Tuning a helical minibinder against a SpoIIAA-like protein

The target is a bacterial SpoIIAA-like protein, or possibly one domain of it.

Target sequence: MIEFMKESSAGIVGLHVTGMLHESDYAEFLPKLEELFREHGTLRVLFYADSDFRGWDMSAAWQDASLGFRHAADFERLALVGAPDWVVWCVRLSAFLFKGEVRVFSAEELQDAWHWLRG

The binder is a 70-residue minibinder of three helices.

Starting binder sequence: SEAEAFATYLLPLVHGFLERYPPEFFSKDYLQIVIDLFENLLKQLQDEEYKEKREQIEKEIKRVEKIKNN

The site on the target is largely helical and rich in nonpolar side chains, including M58, W62, F69, W86, W89, L93, F96 and L97. The starting binder meets it with helix 1, the following loop and part of helix 2. All structures and outcomes here come from computational prediction, so real binding may differ.

Each trial mutates the best design so far and is compared with it. Mutated positions always belong to the binder.

Trial 1. Changing F to I at position 17 and Y to F at position 21 is predicted to impair binding. In helix 1, F17 lies against the target's F69, S94, F96 and L97, whereas the shorter, branched isoleucine reaches only F96. In the loop, F21 keeps the tyrosine's contact with target F96 and adds L97. Lost coverage at position 17 is a plausible cause, although the paired changes cannot be separated. The starting design stays.

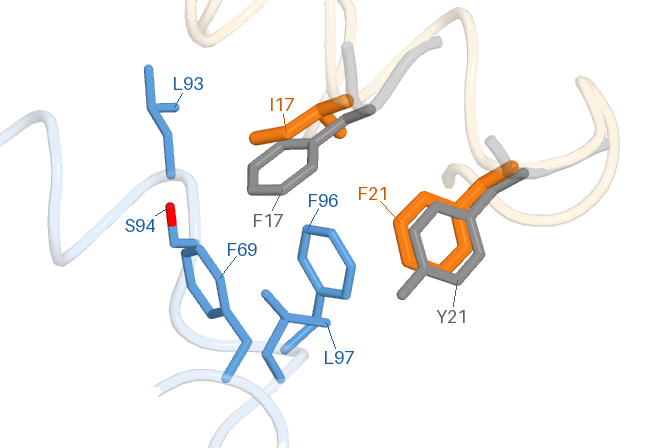
Positions 17 (F to I) and 21 (Y to F) near target F69, F96 and L97, with old side chains in gray, new ones in orange and target residues in blue. In every panel, a dashed line is a polar contact in that particular model; only those that persist from model to model count as bonds in the text.

Trial 2. The single mutation F to M at position 17 ranks far worse. Methionine touches the target's L93 and F96 but gives up F69, S94 and L97. Binder Y21 also moves from target F96 to L97, and binder I33 leaves target W89. In the starting pose, a flexible chain seems a poor substitute for the broad ring, so F17 stays.

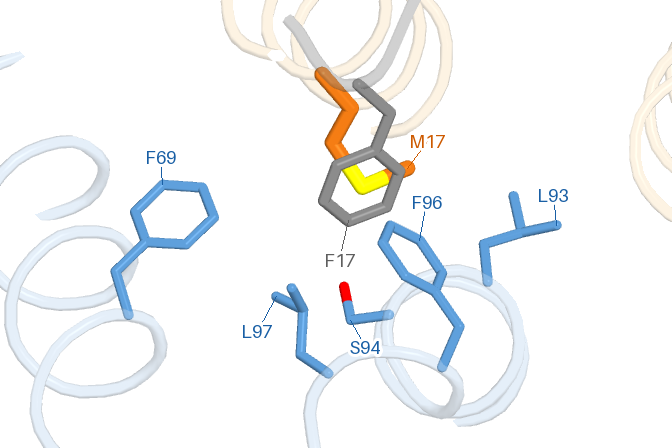
F to M at position 17, with target F69, L93, S94, F96 and L97.

Trial 3. Replacing L with A at position 37, in helix 2, is expected to reduce affinity. The leucine only grazes the target's W89 and L93. Alanine settles against W89, as does binder L10, so the contacts do not explain the decline. The mutation is dropped.

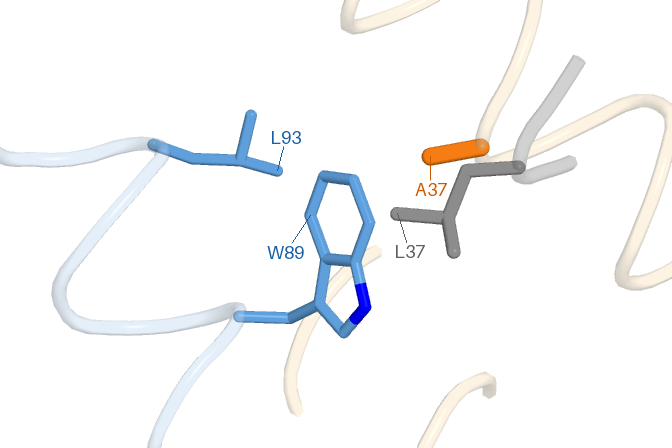
L to A at position 37, beside target W89 and L93.

Trial 4. With E to K at position 65, in helix 3, predicted binding is essentially unchanged. Neither side chain makes lasting contact with the target, which probably explains why a charge reversal matters so little. Binder L37 gains contact with target W89, but the starting design remains the best so far.

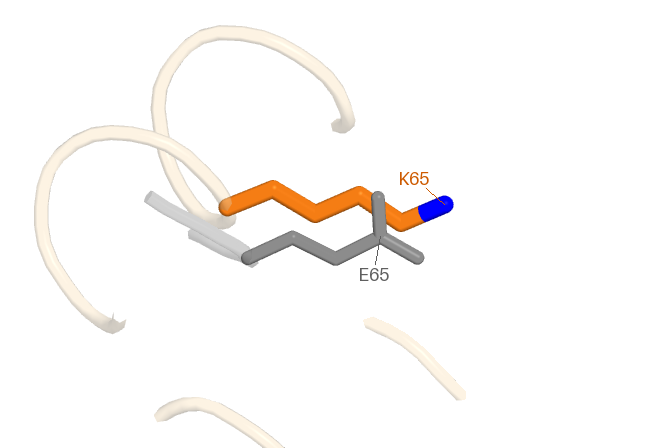
E to K at position 65, with no target residue near enough to be drawn.

Trial 5. Mutating Y to V at position 30 is predicted to weaken binding greatly. This helix 2 tyrosine donates a hydrogen bond to the backbone of target L93 and rests against L93 and F96. Valine has neither the hydroxyl nor the reach, and the variant cannot be placed reliably on the target. The tyrosine appears to be an anchor and is retained.

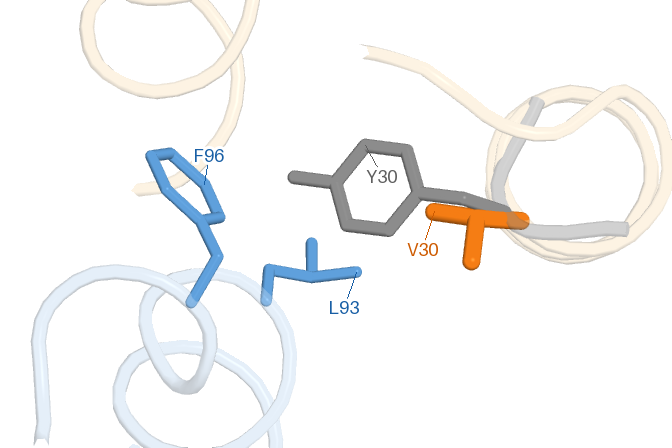
Y to V at position 30, overlaid on the earlier pose beside target L93 and F96.

Trial 6. A change of L to Y at position 37 ranks much worse. Where leucine lightly brushes the target's W89 and L93, tyrosine leaves the binder's placement uncertain. There may be too little room for a large, rigid ring. The mutation is discarded.

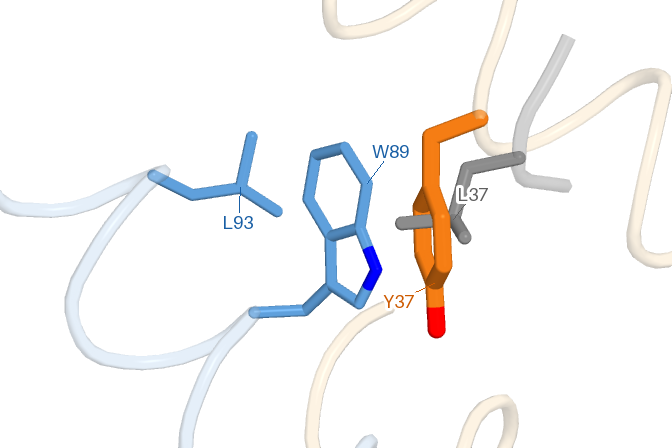
L to Y at position 37, near target W89 and L93.

Trial 7. Together, F to R at position 6 and L to E at position 13 are expected to reduce affinity sharply. Both lie in helix 1, where F6 meets the target's D85, W86 and W89, and L13 meets its C90. No dependable binding pose emerges for the variant. Burying charges against this mostly nonpolar surface is probably costly, though either mutation could be responsible. Neither is kept.

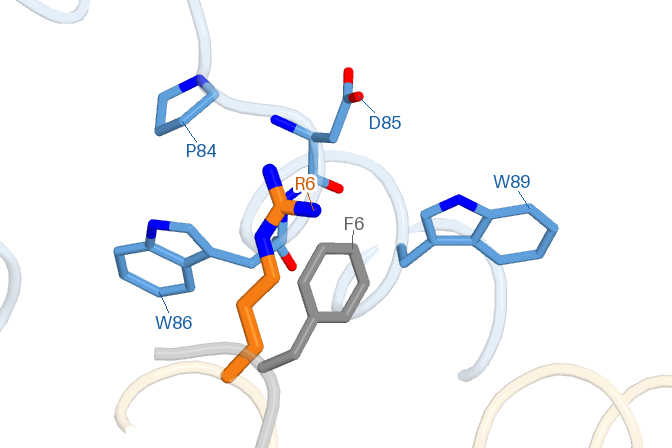
F to R at position 6, overlaid on the earlier pose near target D85, W86 and W89.

Trial 8. The pair F to H at position 6 and P to A at position 12 is predicted to improve binding. Histidine keeps only W86 of the phenylalanine's target partners, while alanine adds target A61 to the proline's contact with W62. The whole pose shifts. Binder E2 moves away from the like charge of target D85 and onto W86, binder T8 reaches target D57, and binder Y9 gains target A61. Y9 also loses its hydrogen bond to the backbone of target W56, and binder L10 leaves target C90. Removing a proline may regularize helix 1, and easing charge repulsion may help, but neither mutation can take sole credit. This becomes the best design so far.

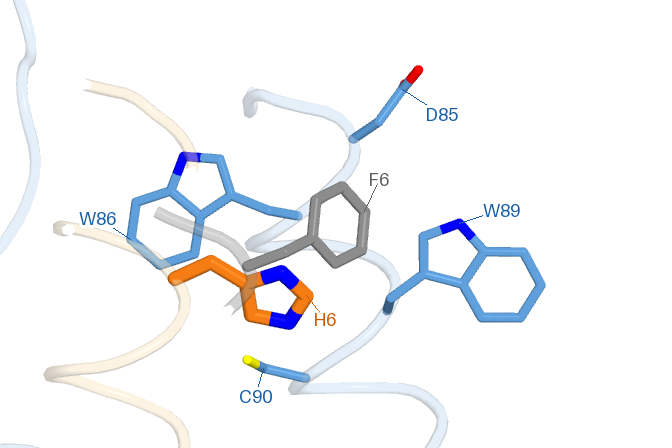
F to H at position 6, with target D85, W86, W89 and C90.

Trial 9. Combining L to Y at position 11 with Q to I at position 56 leaves the ranking about level. In helix 1, tyrosine lies against target M58 just as leucine does. In helix 3, isoleucine loses the glutamine's faint contact with that same residue, and elsewhere binder F17 leaves target L93. The larger ring finds no new partner, and the trial 8 design stands.

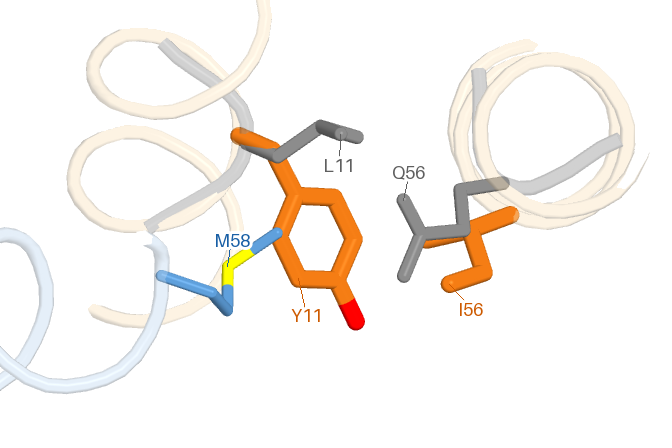
L to Y at position 11 and Q to I at position 56, with target M58.

Trial 10. Substituting F to W at position 25, in the loop, is predicted to weaken binding. Both rings contact target F96, but with tryptophan present, binder Y21 loses F96 and binder F17 loses target L93. The extra bulk may displace its neighbors while adding nothing itself. It is not carried forward.

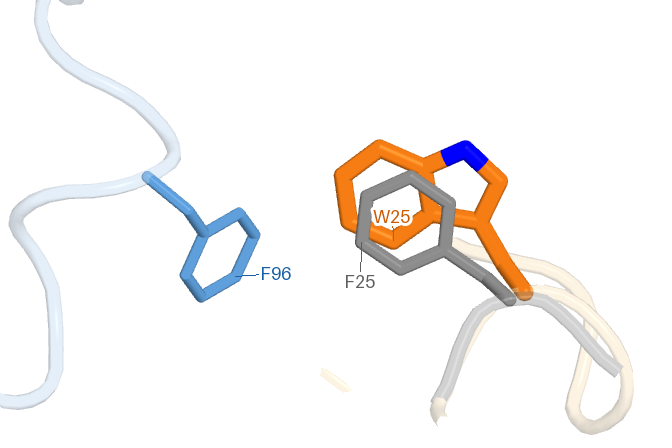
F to W at position 25, beside target F96.

Trial 11. The mutation L to E at position 10, in helix 1, ranks worse. Leucine skims target L93, and glutamate skims C90 and L93. Binder L13 gains target S94, but binder L11 and F17 lose target M58 and L93, respectively. A carboxylate is probably ill suited to these uncharged surroundings, even with little direct contact. L10 stays.

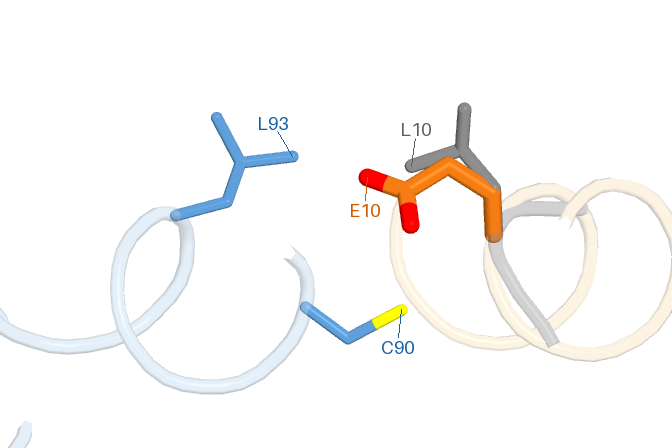
L to E at position 10, near target C90 and L93.

Trial 12. Changing H to N at position 6 and R to I at position 20 is predicted to impair binding severely. In helix 1, H6 rests on target W86 and R20 on target F69, whereas the variant has no well-defined position on the target. A flat imidazole and a long arginine may each cover an aromatic ring better than their smaller replacements, but their shares are unknown. Both original residues remain.

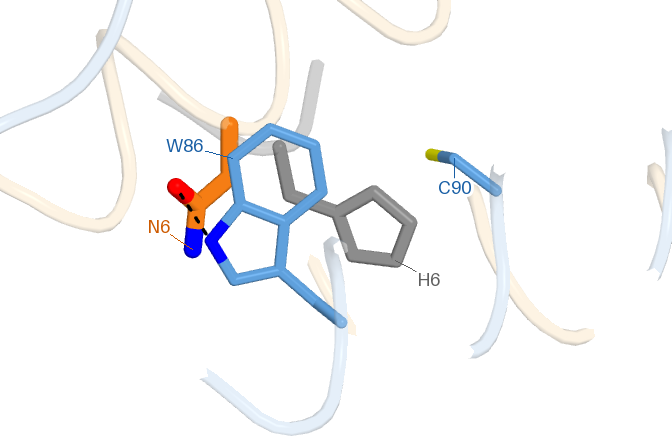
H to N at position 6, with target W86 and C90.

Trial 13. The mutation F to M at position 17, now made in the trial 8 design, is expected to enhance affinity. Methionine keeps the target's F69 and L97 while giving up L93, S94 and F96. Around it, binder L13 gains target S94 and binder F25 gains target L97, although binder Y21 loses target F96. In trial 2, the same mutation lost F69 and L97 and ranked far worse. The shifted pose may let a flexible chain fit where it previously could not, a reminder that a mutation's value depends on its background. M17 is carried forward.

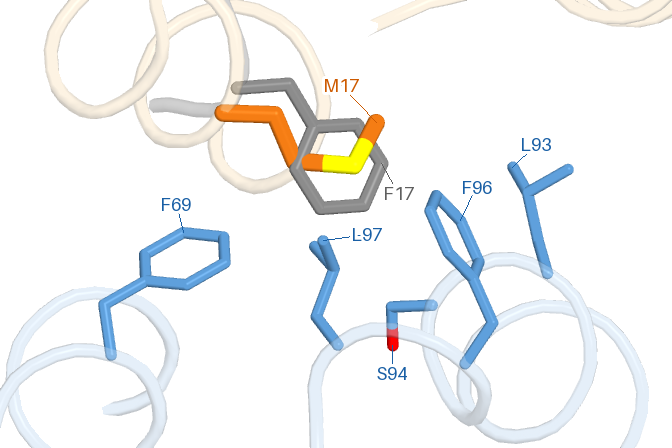
F to M at position 17, shown among target F69, L93, S94, F96 and L97.

Trial 14. Making F to L at position 25 along with L to A at position 37 is predicted to strengthen binding. L25 preserves the contacts with target F96 and L97, while position 37 trades target L93 for W89. Binder L10, Y21 and V34 gain the target's W89, F69 and L93, respectively. Smaller side chains may let the surfaces settle closer together. Since A37 alone ranked worse in the starting design, the gain could reflect L25, the new background or the combination. Both mutations enter the best design so far.

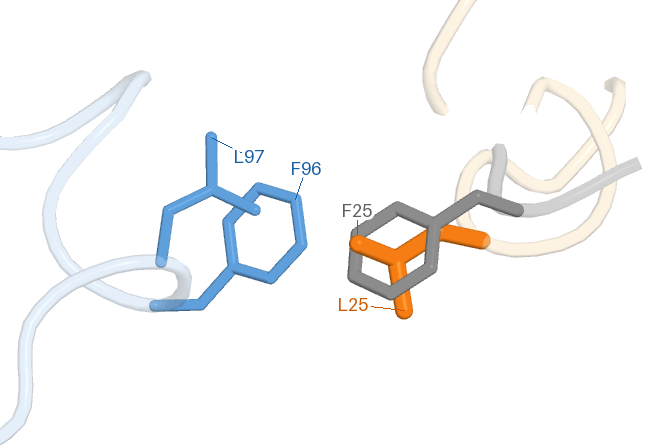
F to L at position 25, against target F96 and L97.

Trial 15. With H to F at position 6 and L to I at position 10, the design ranks far worse. Phenylalanine extends beyond target W86 to W89, C90 and L93, and position 10 moves from W89 to L93. Binder Y9 gains a hydrogen bond to target S94 but loses W86. Binder L13 exchanges target C90 for A65 and L93, and binder M17 loses target L97. Helix 1 appears to be reseated less favorably despite its new contacts, and either mutation could be the cause. Neither is adopted.

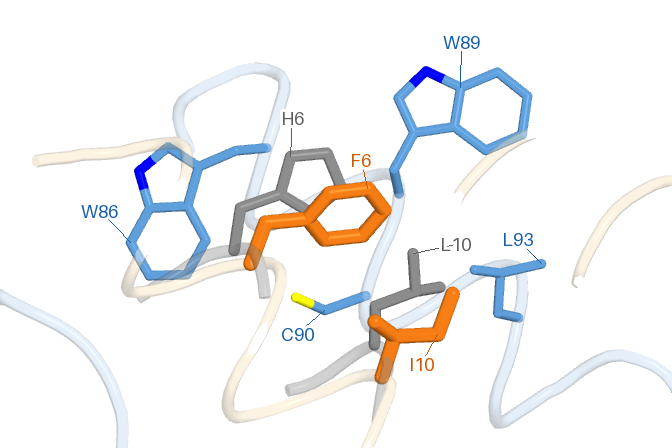
H to F at position 6 and L to I at position 10, with target W86, W89, C90 and L93.

Trial 16. Predicted affinity hardly moves with A to G at position 37 and K to L at position 53. Glycine retains only a trace of alanine's contact with target W89, which binder H6 now meets. In helix 3, leucine loses the lysine's marginal contact with target M58. These losses appear minor or offset, and the trial 14 design stays.

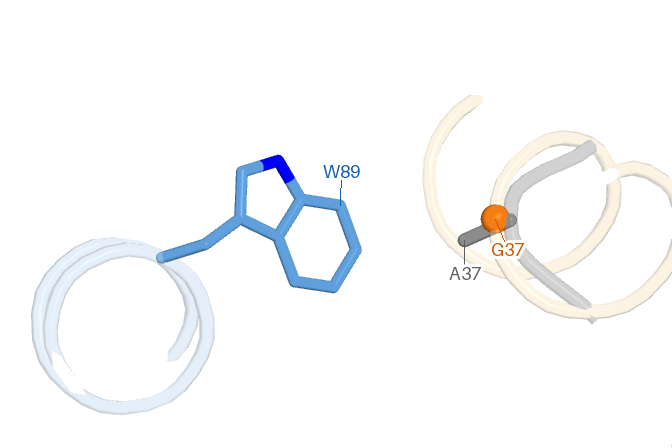
A to G at position 37, beside target W89.

Trial 17. Mutating Y to E at position 9 and Y to F at position 21 is expected to reduce affinity greatly. In helix 1, Y9 nestles among the target's W56, A61, D64, W86 and C90 and forms a hydrogen bond with D64, while binder Y21 lies against target F69 and L97. The variant's placement is unreliable. Glutamate is the likelier cause, since it removes the ring and would put a negative charge near D64, but it is not tested alone. Both tyrosines are retained.

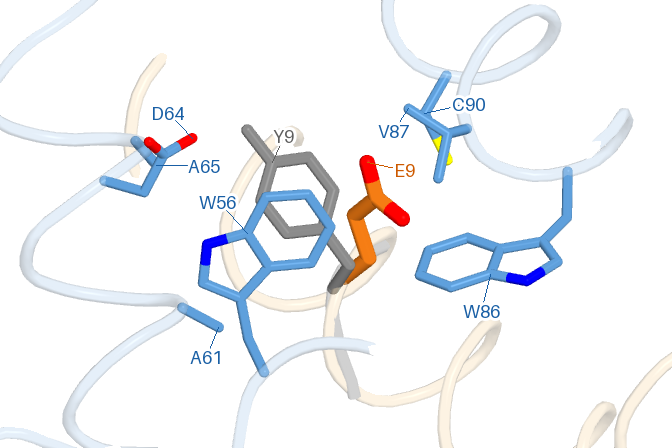
Y to E at position 9, overlaid on the earlier pose near target W56, A61, D64, W86 and C90.

Trial 18. Exchanging Y to W at position 21 ranks about the same. Tryptophan keeps the target's F69 and L97 and also reaches A72. This loop position seems to have room for a larger ring without profiting from it, so Y21 stays.

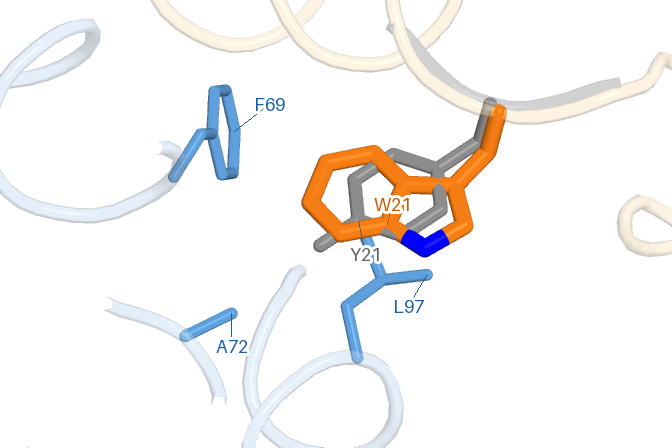
Y to W at position 21, with target F69, A72 and L97.

Trial 19. The combination of Y to N at position 9 and G to D at position 16 is predicted to impair binding heavily. Asparagine is probably too short to reproduce the tyrosine's packing and its hydrogen bond to target D64. Aspartate adds bulk and charge to helix 1 where glycine just brushes the target's W62 and F69. The model finds no trustworthy pose, and either change could account for that. Both are discarded.

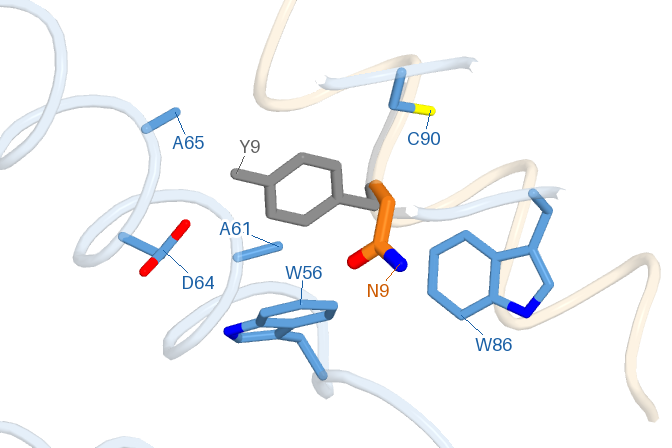
Y to N at position 9, overlaid on the earlier pose near target W56, A61, D64, W86 and C90.

The best design overall is that of trial 14, which carries H6, A12, M17, L25 and A37. It ranks far better than the start, and its interface is predicted with confidence.

Final binder sequence: SEAEAHATYLLALVHGMLERYPPELFSKDYLQIVIDAFENLLKQLQDEEYKEKREQIEKEIKRVEKIKNN

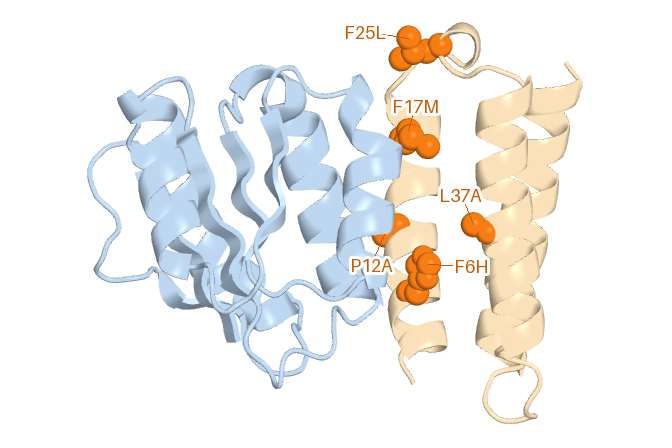
The final complex, with the target in pale blue, the binder in pale orange and side chains that differ from the start as orange spheres.

The predictions favor a mostly nonpolar binder face held by tyrosines that both pack and form hydrogen bonds. Binder Y30 bonds to the backbone of target L93 and lies against F96, while binder Y9 sits among target W56, A61 and W86 and bonds to D64. The evidence is more direct for Y30, since Y9 is only ever changed alongside another residue.

Along helix 1, the favored design has histidine at position 6 against target W86, alanine in place of proline at 12, and leucines at 10 and 13 facing target W89 and C90. Methionine at 17 suits the target's F69 and L97, but only in the shifted pose. The same patch accepts tyrosine or tryptophan at binder position 21. Leucine at 25 and alanine at 37, favored as a pair, cover the target's F96, L97 and W89.

The predictions disfavor larger rings at binder positions 25 and 37, the loss of either anchoring tyrosine, and a negative charge at position 10. Charges at 6, 9, 13 and 16 are also suspect, although each appears only in a paired change. The helix 3 changes tried make little apparent difference, and added contacts alone do not guarantee stronger predicted binding.